# Side-chain replacements in a nanobody designed against a YceI-like protein

## The starting design

The starting design is a nanobody (VHH) of 113 residues, modelled against a lipid/polyisoprenoid-binding YceI-like domain-containing protein from Streptomyces. Every structure and binding outcome described here is computed, not measured.

Target sequence, possibly a single domain of the protein: MTVDGTWAITYQGPTGDKQADLVLSTDGTTMTGTFDGTPIDDGEIHGTEFSYTAKLTSPAKIKVKTTGTVDGDTMSGKVKAAFMTFKFSGKRKAE

Starting binder sequence: QVQLQESGGGLVQAGGSLRLSCAASGNEDDIRNVGWYRQAPGKEREFVAAIEVSGSTEYADSVKGRFTISRDNAKNTVYLQMNSLKPEDTAVYYCASYNFKYWGQGTQVTVSS

Co-folded model of the target and the binder:
Amino acid sequence: MTVDGTWAITYQGPTGDKQADLVLSTDGTTMTGTFDGTPIDDGEIHGTEFSYTAKLTSPAKIKVKTTGTVDGDTMSGKVKAAFMTFKFSGKRKAE
Amino acid sequence: QVQLQESGGGLVQAGGSLRLSCAASGNEDDIRNVGWYRQAPGKEREFVAAIEVSGSTEYADSVKGRFTISRDNAKNTVYLQMNSLKPEDTAVYYCASYNFKYWGQGTQVTVSS
């Protein structure tokens, strides 16, 4: 319930911070949605902690695992792939 | 200050094997984790395999069971053993350092049917 909606994500990149929209919906512990318009997979939420799998396309096509924590209208966490870790933060977009 | 140099590409028949090398030099933290990526003409560059300095490995689903990544820490060199090659493996193969900060120039692998 509290994570449903659209989030403005800022994440760490090699040439500076990048931005993307994360759209989330939940049904129990199952979480679905899109990252920058691409469907996420294996989304779960337990309390304030969530995880999902996404596919990045730049600078290379790679499957990534995202984990994070929601706190009201903010969230934060990590994106992991190929032994690389990127931090992200997010704010709920007003509707 | 990181340099990555690929070698070992070439032309090979389907079902054959090649071994790619990536020689790395530079800042120790920037060369601890190295990966292989590939780009076929007209396609997006994609992840192939990565290896940590500890020896832990990760593979793309499309190459699991056929490709093996390894490293020689004394030489700062990472290898990609490619077996059971298919025409769809044809691409320029790049090695890259942690967080995509440094990329090699690429080595061509061509698999003929």

Residues are numbered sequentially along each chain, without an antibody numbering scheme.

The binder sits across two stretches of the target, T57 to K63 and A81 to F86, each part loop and part strand. Its framework holds the first: R45 and F47 form backbone hydrogen bonds with target K61, D61 makes a salt bridge with target K63, and Y37 and W103 rest against target A60 and P59, respectively. CDR2 surrounds target F83, while CDR3 reaches target P59, M84 and F86. Each variant is compared with its parent, the best design up to that point.

## Y to F at position 98

The sequence containing Y to F at position 98 is predicted to bind more loosely. In the parent, this CDR3 tyrosine lies against target M84. Phenylalanine lacks only the hydroxyl, yet the variant cannot be placed reliably on the target, so its contacts offer no explanation. Y98 stays.

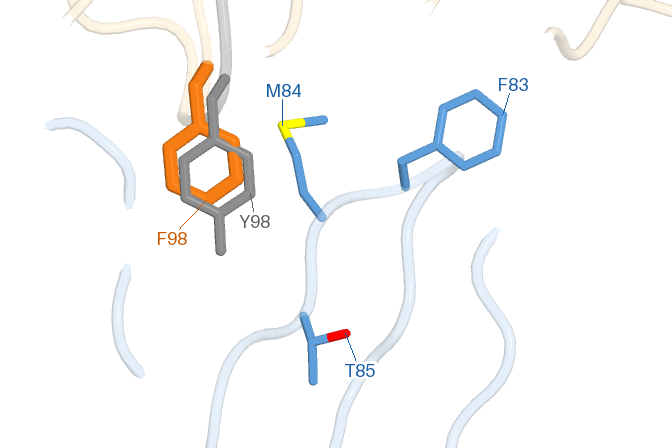
Y to F at binder position 98 near target F83, M84 and T85, with the old side chain gray, the new one orange and target residues blue. The close-ups each come from a single predicted structure, whose polar contacts are dashed; the discussion ignores those that don't recur across predictions.

## I to V at position 51

With I to V at position 51, predicted binding rises. This CDR2 residue only grazes target F83 before and after losing a methyl group, so the contacts do not account for the gain. The variant becomes the parent.

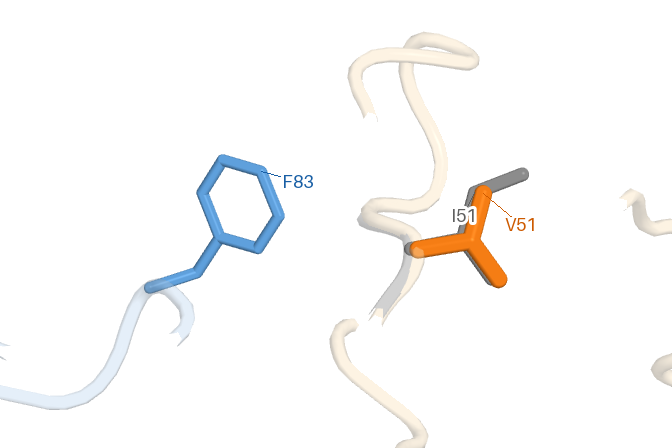
I to V at binder position 51, with target F83.

## N to P at position 33 and N to K at position 99

With N to P at position 33 and N to K at position 99, the modelled interaction gains strength. In CDR1, proline gives up the asparagine's contact with target F83, including a backbone hydrogen bond. In CDR3, lysine loses contact with target M84, keeps F86 and hydrogen-bonds to the backbone of T85. Its long, amine-tipped chain plausibly suits this exposed strand, but neither replacement can be credited alone. Both are carried forward.

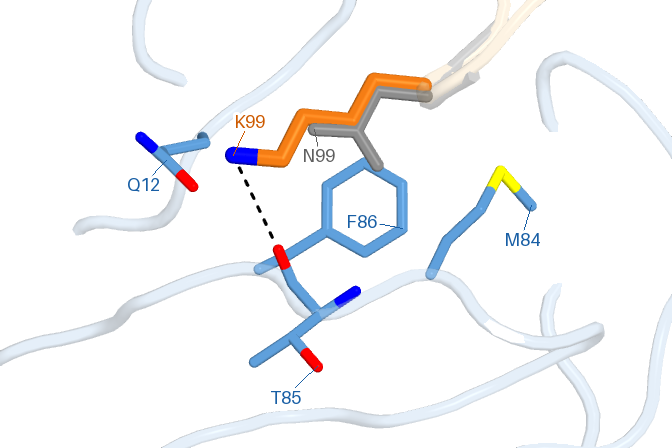
N to K at binder position 99, with target Q12, M84, T85 and F86.

## E to N at position 58

The predicted effect of E to N at position 58 is to reduce binding. The CDR2 glutamate hydrogen-bonds to the backbone of target A82 and lies against F83. Asparagine keeps only the F83 contact, and binder A50 also parts from target A82. The shorter side chain probably cannot reach the backbone, and E58 is retained.

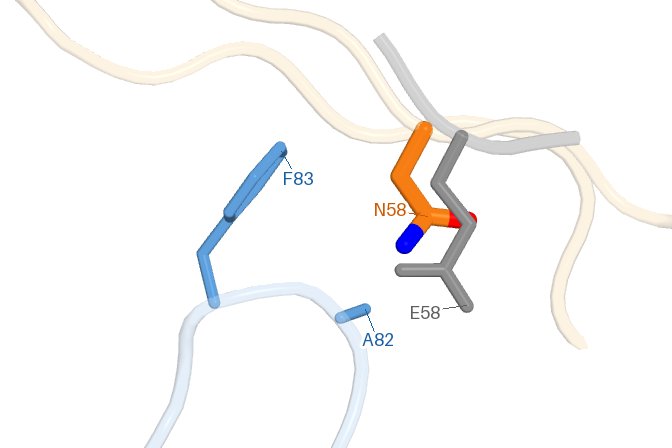
E to N at binder position 58, with target A82 and F83.

## V to I at position 34

For V to I at position 34, the interface is predicted to bind better. Neither side chain at this CDR1 position touches the target consistently. The added methyl group might improve packing within the nanobody, although the contacts cannot show this. I34 enters the parent.

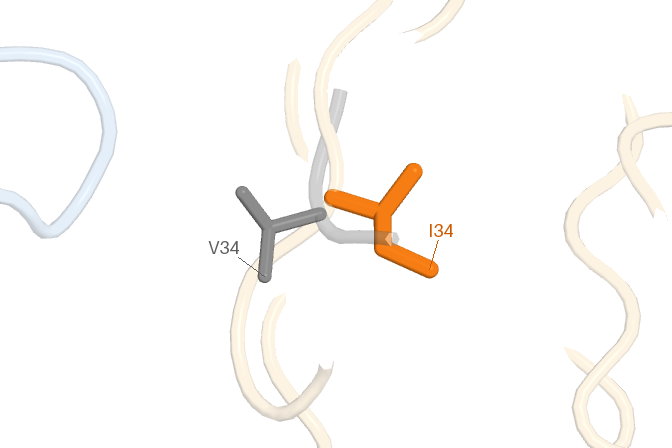
V to I at binder position 34, with no target residue close enough to be drawn.

## P to F at position 33 and Y to I at position 98

The sequence containing P to F at position 33 and Y to I at position 98 is predicted to bind far more loosely. Where proline brushes target A82 and F83, phenylalanine presses against them and M84, while binder I98 keeps the tyrosine's M84 contact. However, binder A50 loses target A82 and F83. The new ring may displace the loop from CDR2, though either replacement could cause the decline. Neither is kept.

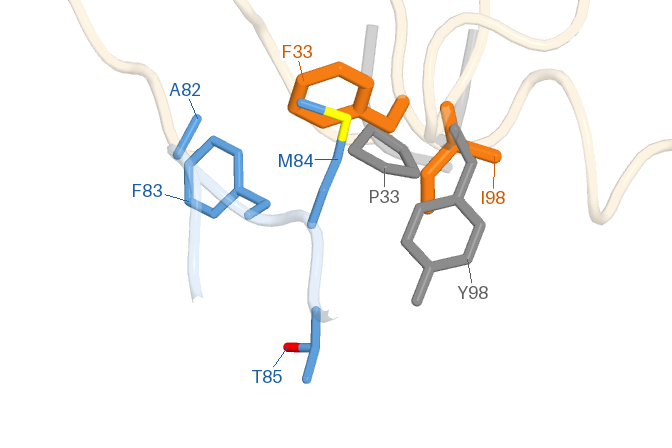
P to F at binder position 33 and Y to I at 98, with target A82, F83, M84 and T85.

## Y to P at position 98

With Y to P at position 98, computed binding falls sharply. Proline scarcely reaches target M84, and neighbouring binder K99 loses the hydrogen bond it makes to target Q12 in the parent. Removing the aromatic surface while constraining the backbone probably unsettles CDR3. The parent is unchanged.

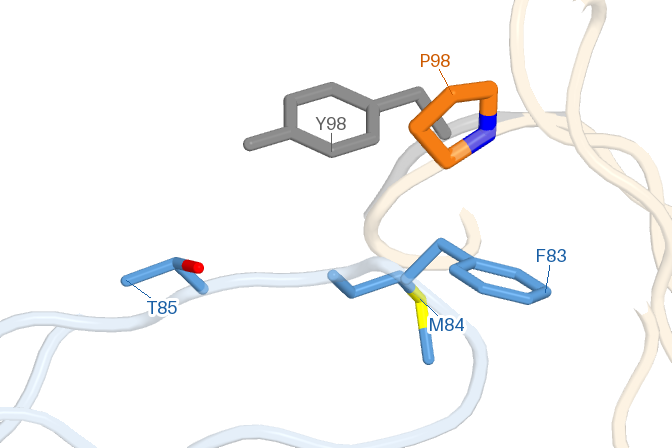
Y to P at binder position 98, with target F83, M84 and T85.

## E to K at position 52 and K to N at position 99

With E to K at position 52 and K to N at position 99, the modelled interaction loses much of its strength. In the parent, E52 flanks target F83, and K99 engages target Q12, T85 and F86. The variant has no dependable placement, so the charge reversal and the shortened side chain cannot be assessed separately. Both are discarded.

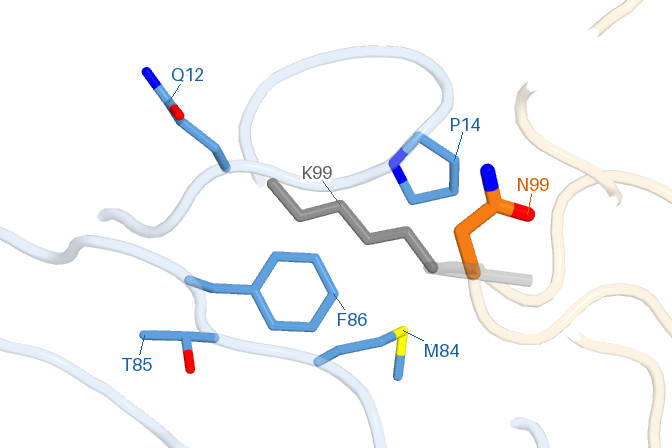
K to N at binder position 99, with target Q12, P14, M84, T85 and F86.

## F to D at position 100

The predicted effect of F to D at position 100 is to reduce binding greatly. The CDR3 phenylalanine spans target P59, M84 and F86, linking both stretches of the site, and with aspartate no credible complex emerges. A small, charged group is presumably costly to bury against this nonpolar patch. F100 stays.

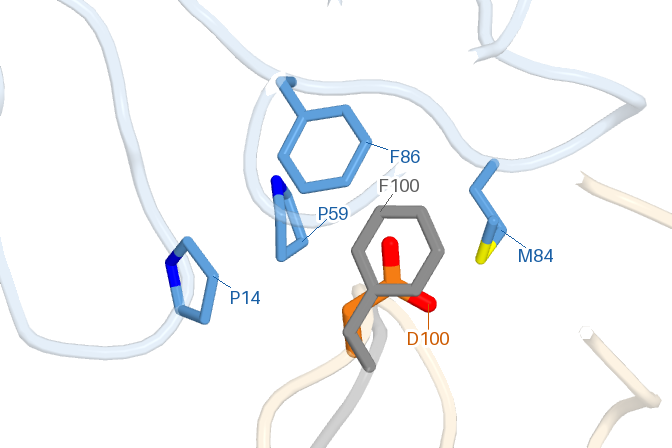
F to D at binder position 100, with target P14, P59, M84 and F86.

## V to I at position 51

For V to I at position 51, the interface is predicted to bind much as before. Either residue merely skims target F83. V51 remains, but this reversal suggests that its earlier advantage is marginal or depends on the surrounding sequence.

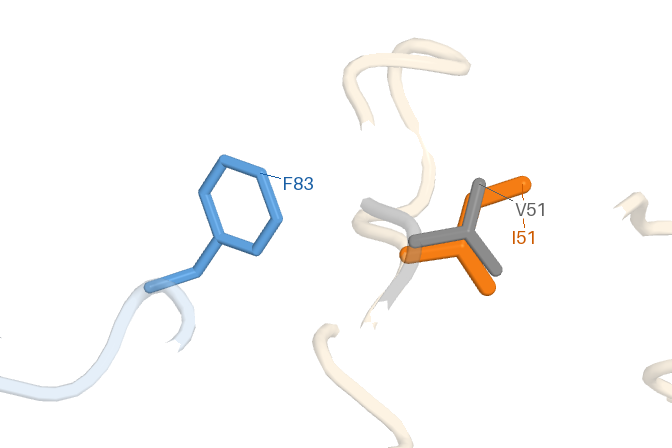
V to I at binder position 51, with target F83.

## E to K at position 52

The sequence containing E to K at position 52 alone is predicted to bind far more loosely. Lysine still lies against target F83, but binder D61 loses its salt bridge with target K63, and binder E44 shifts from target K61 to T57. Reversing the charge may disturb the approach to a lysine-bearing surface. The replacement is damaging even with K99 present, and it is dropped.

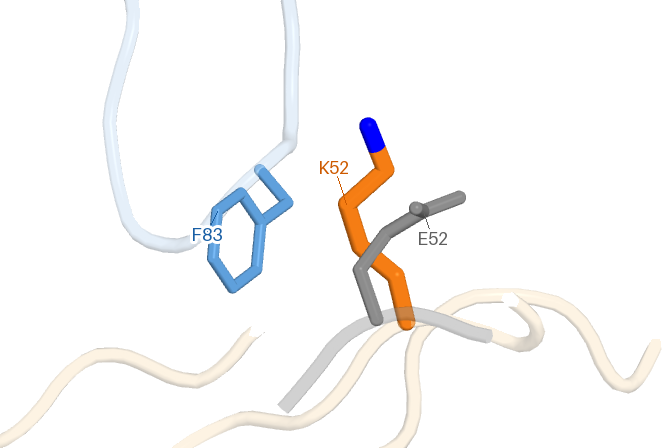
E to K at binder position 52, with target F83.

## P to W at position 33

With P to W at position 33, predicted binding drops steeply. Tryptophan makes fuller contact with target F83, and binder F47 and Y98 also gain contacts. Meanwhile, binder A50 loses target A82, E52 loses target F83 and E44 loses target K61. The bulky indole appears to rearrange the existing fit, so P33 is retained.

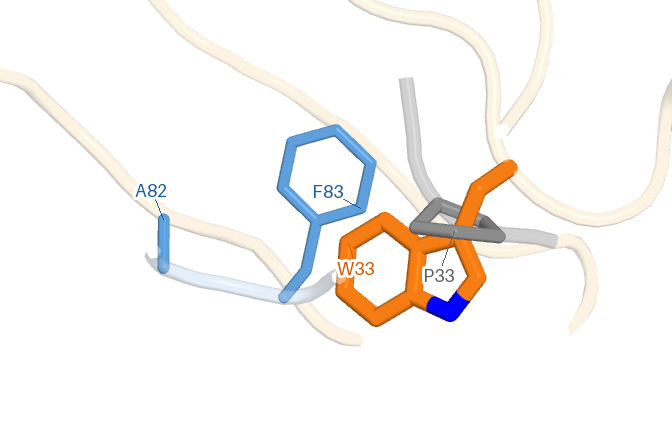
P to W at binder position 33, with target A82 and F83.

## K to T at position 99

With K to T at position 99, the modelled interaction loses strength. Threonine still touches target F86 but forms no hydrogen bond to Q12 or the T85 backbone, and the salt bridge between binder D61 and target K63 disappears. A short, branched side chain may cover this part of the site poorly. K99 stays.

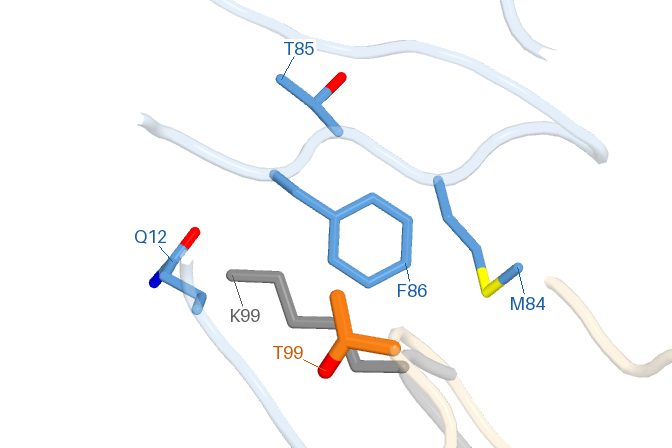
K to T at binder position 99, with target Q12, M84, T85 and F86.

## T to M at position 57 and K to L at position 99

Together, T to M at position 57 and K to L at position 99 do essentially nothing to predicted binding. Binder position 57, in CDR2, remains at the fringe of target F83. Leucine keeps the contact with target F86 but, like threonine, lacks the lysine's hydrogen bonds, while binder Y98 gains one to the backbone of target T85. That bond, leucine's larger nonpolar surface or the methionine may compensate, so lysine does not appear indispensable. The parent stands.

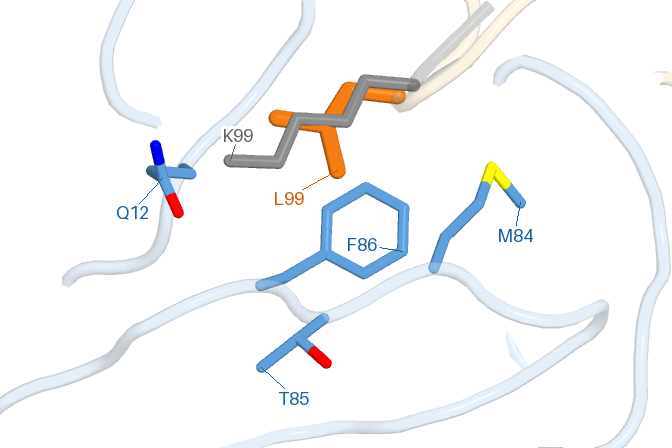
K to L at binder position 99, with target Q12, M84, T85 and F86.

## Y to H at position 98 and F to L at position 100

For Y to H at position 98 with F to L at position 100, the interface is predicted to bind worse. Histidine maintains contact with target M84, and leucine keeps target P59 and M84 but misses F86. Between them, binder K99 loses its hydrogen bonds to target Q12 and T85. The smaller side chains may brace CDR3 less well, though their effects cannot be separated. Neither is adopted.

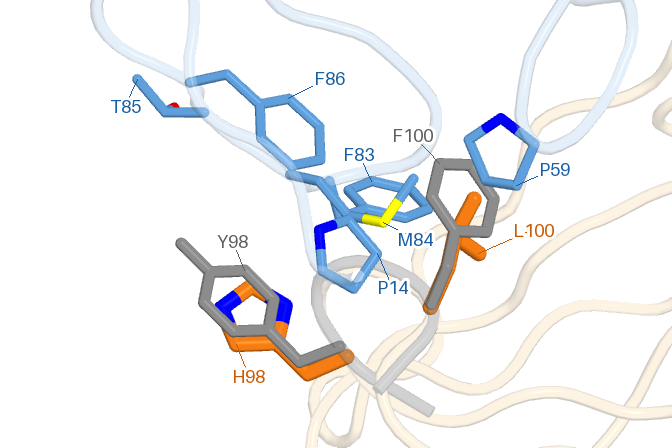
Y to H at binder position 98 and F to L at 100, with target P14, P59, F83, M84, T85 and F86.

## S to R at position 56

The sequence containing S to R at position 56 is predicted to bind about as tightly as the parent. Both side chains touch target F83, and binder Y98 gains a hydrogen bond to the backbone of target T85 without evident benefit. This CDR2 position seems to have room for a long, charged residue, but S56 is kept.

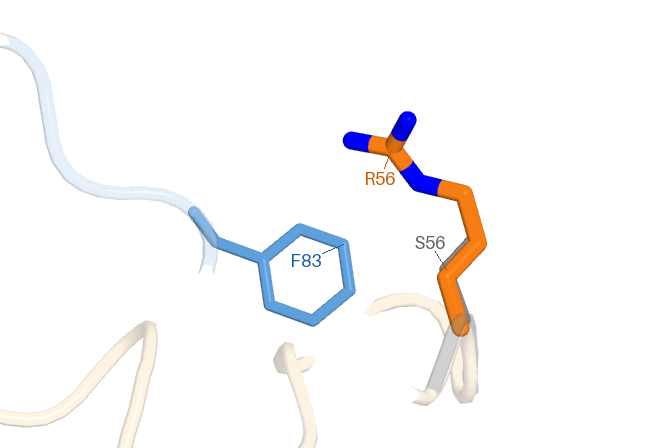
S to R at binder position 56, with target F83.

## A to L at position 50 and E to D at position 58

With A to L at position 50 and E to D at position 58, computed binding is much weaker. Both new CDR2 residues touch target A82 and F83, but aspartate lacks the glutamate's hydrogen bond to the A82 backbone. Binder F47, E44 and D61 also lose their contacts with target A82, K61 and K63, respectively. Leucine may crowd the loop, and aspartate, like asparagine, may be too short. The pair is discarded.

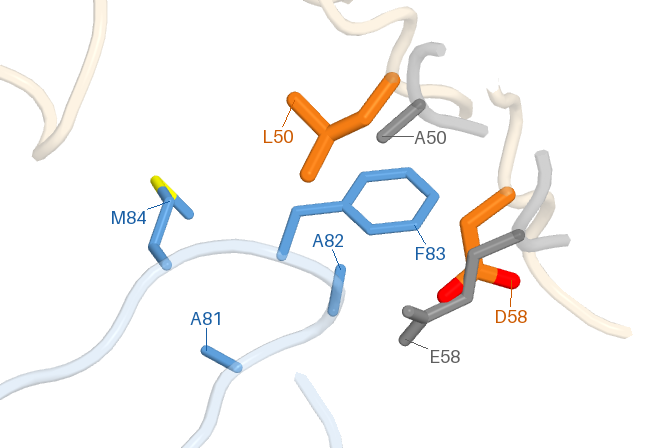
A to L at binder position 50 and E to D at 58, with target A81, A82, F83 and M84.

## P to Y at position 33 and E to K at position 52

With P to Y at position 33 and E to K at position 52, the modelled interaction loses strength. Tyrosine lies against target A82, F83 and M84 and hydrogen-bonds to the A82 backbone, while binder K52 still meets target F83. As with phenylalanine at position 33, binder A50 loses target A82 and F83. The decline is smaller than with K52 alone, so tyrosine may partly offset that replacement, but the parent is retained.

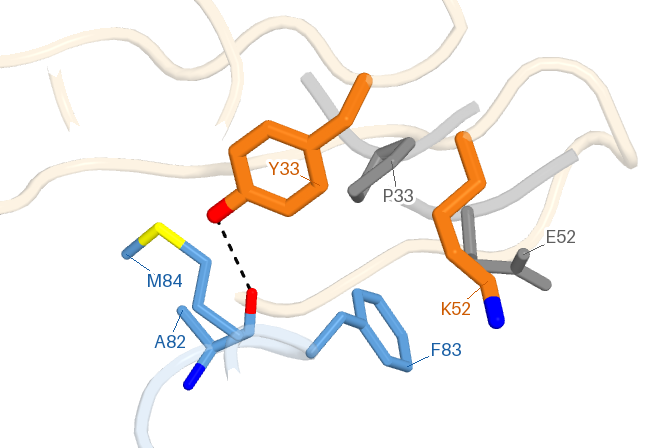
P to Y at binder position 33 and E to K at 52, with target A82, F83 and M84.

## The resulting design

The best design carries N to P at position 33, V to I at 34, I to V at 51 and N to K at 99. It is predicted to bind far better than the starting design, with moderate confidence in the modelled interface.

Final binder sequence: QVQLQESGGGLVQAGGSLRLSCAASGNEDDIRPIGWYRQAPGKEREFVAAVEVSGSTEYADSVKGRFTISRDNAKNTVYLQMNSLKPEDTAVYYCASYKFKYWGQGTQVTVSS

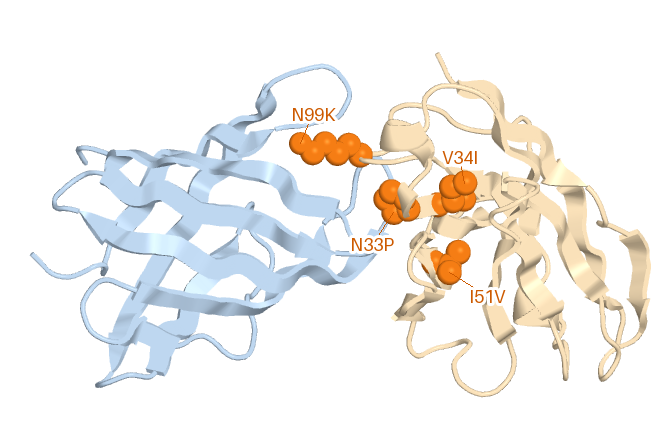
The whole final complex, with the target pale blue, the binder pale orange and the side chains that differ from the start as orange spheres.

## What the target wants from a binder

The predictions favor aromatic CDR3 residues against the target's nonpolar patch: binder Y98 on target M84, and F100 across target P59, M84 and F86. Between them, K99 is favored, reaching target Q12 and the T85 backbone, although leucine is tolerated alongside M57.

Around target A82 and F83, the predictions favor glutamate at binder position 58, long enough to reach the backbone, and glutamate over lysine at 52. A small residue at 50 and a compact one at 33 appear to leave room for this loop, while positions 51 and 56 are more permissive. Isoleucine is favored at 34 despite making no consistent target contact.

The framework supplies the rest of the modelled interface through backbone hydrogen bonds from R45 and F47 to target K61, the salt bridge from D61 to target K63, and Y37 and W103 against target A60 and P59. These positions are never varied, so their preferences remain untested.

The predictions argue against aspartate at binder position 100, proline or phenylalanine at 98, lysine at 52, and shorter side chains at 58 or threonine at 99. They also disfavor tryptophan at 33, and no variant with an aromatic ring there matches the parent, since new contacts come at the expense of established ones.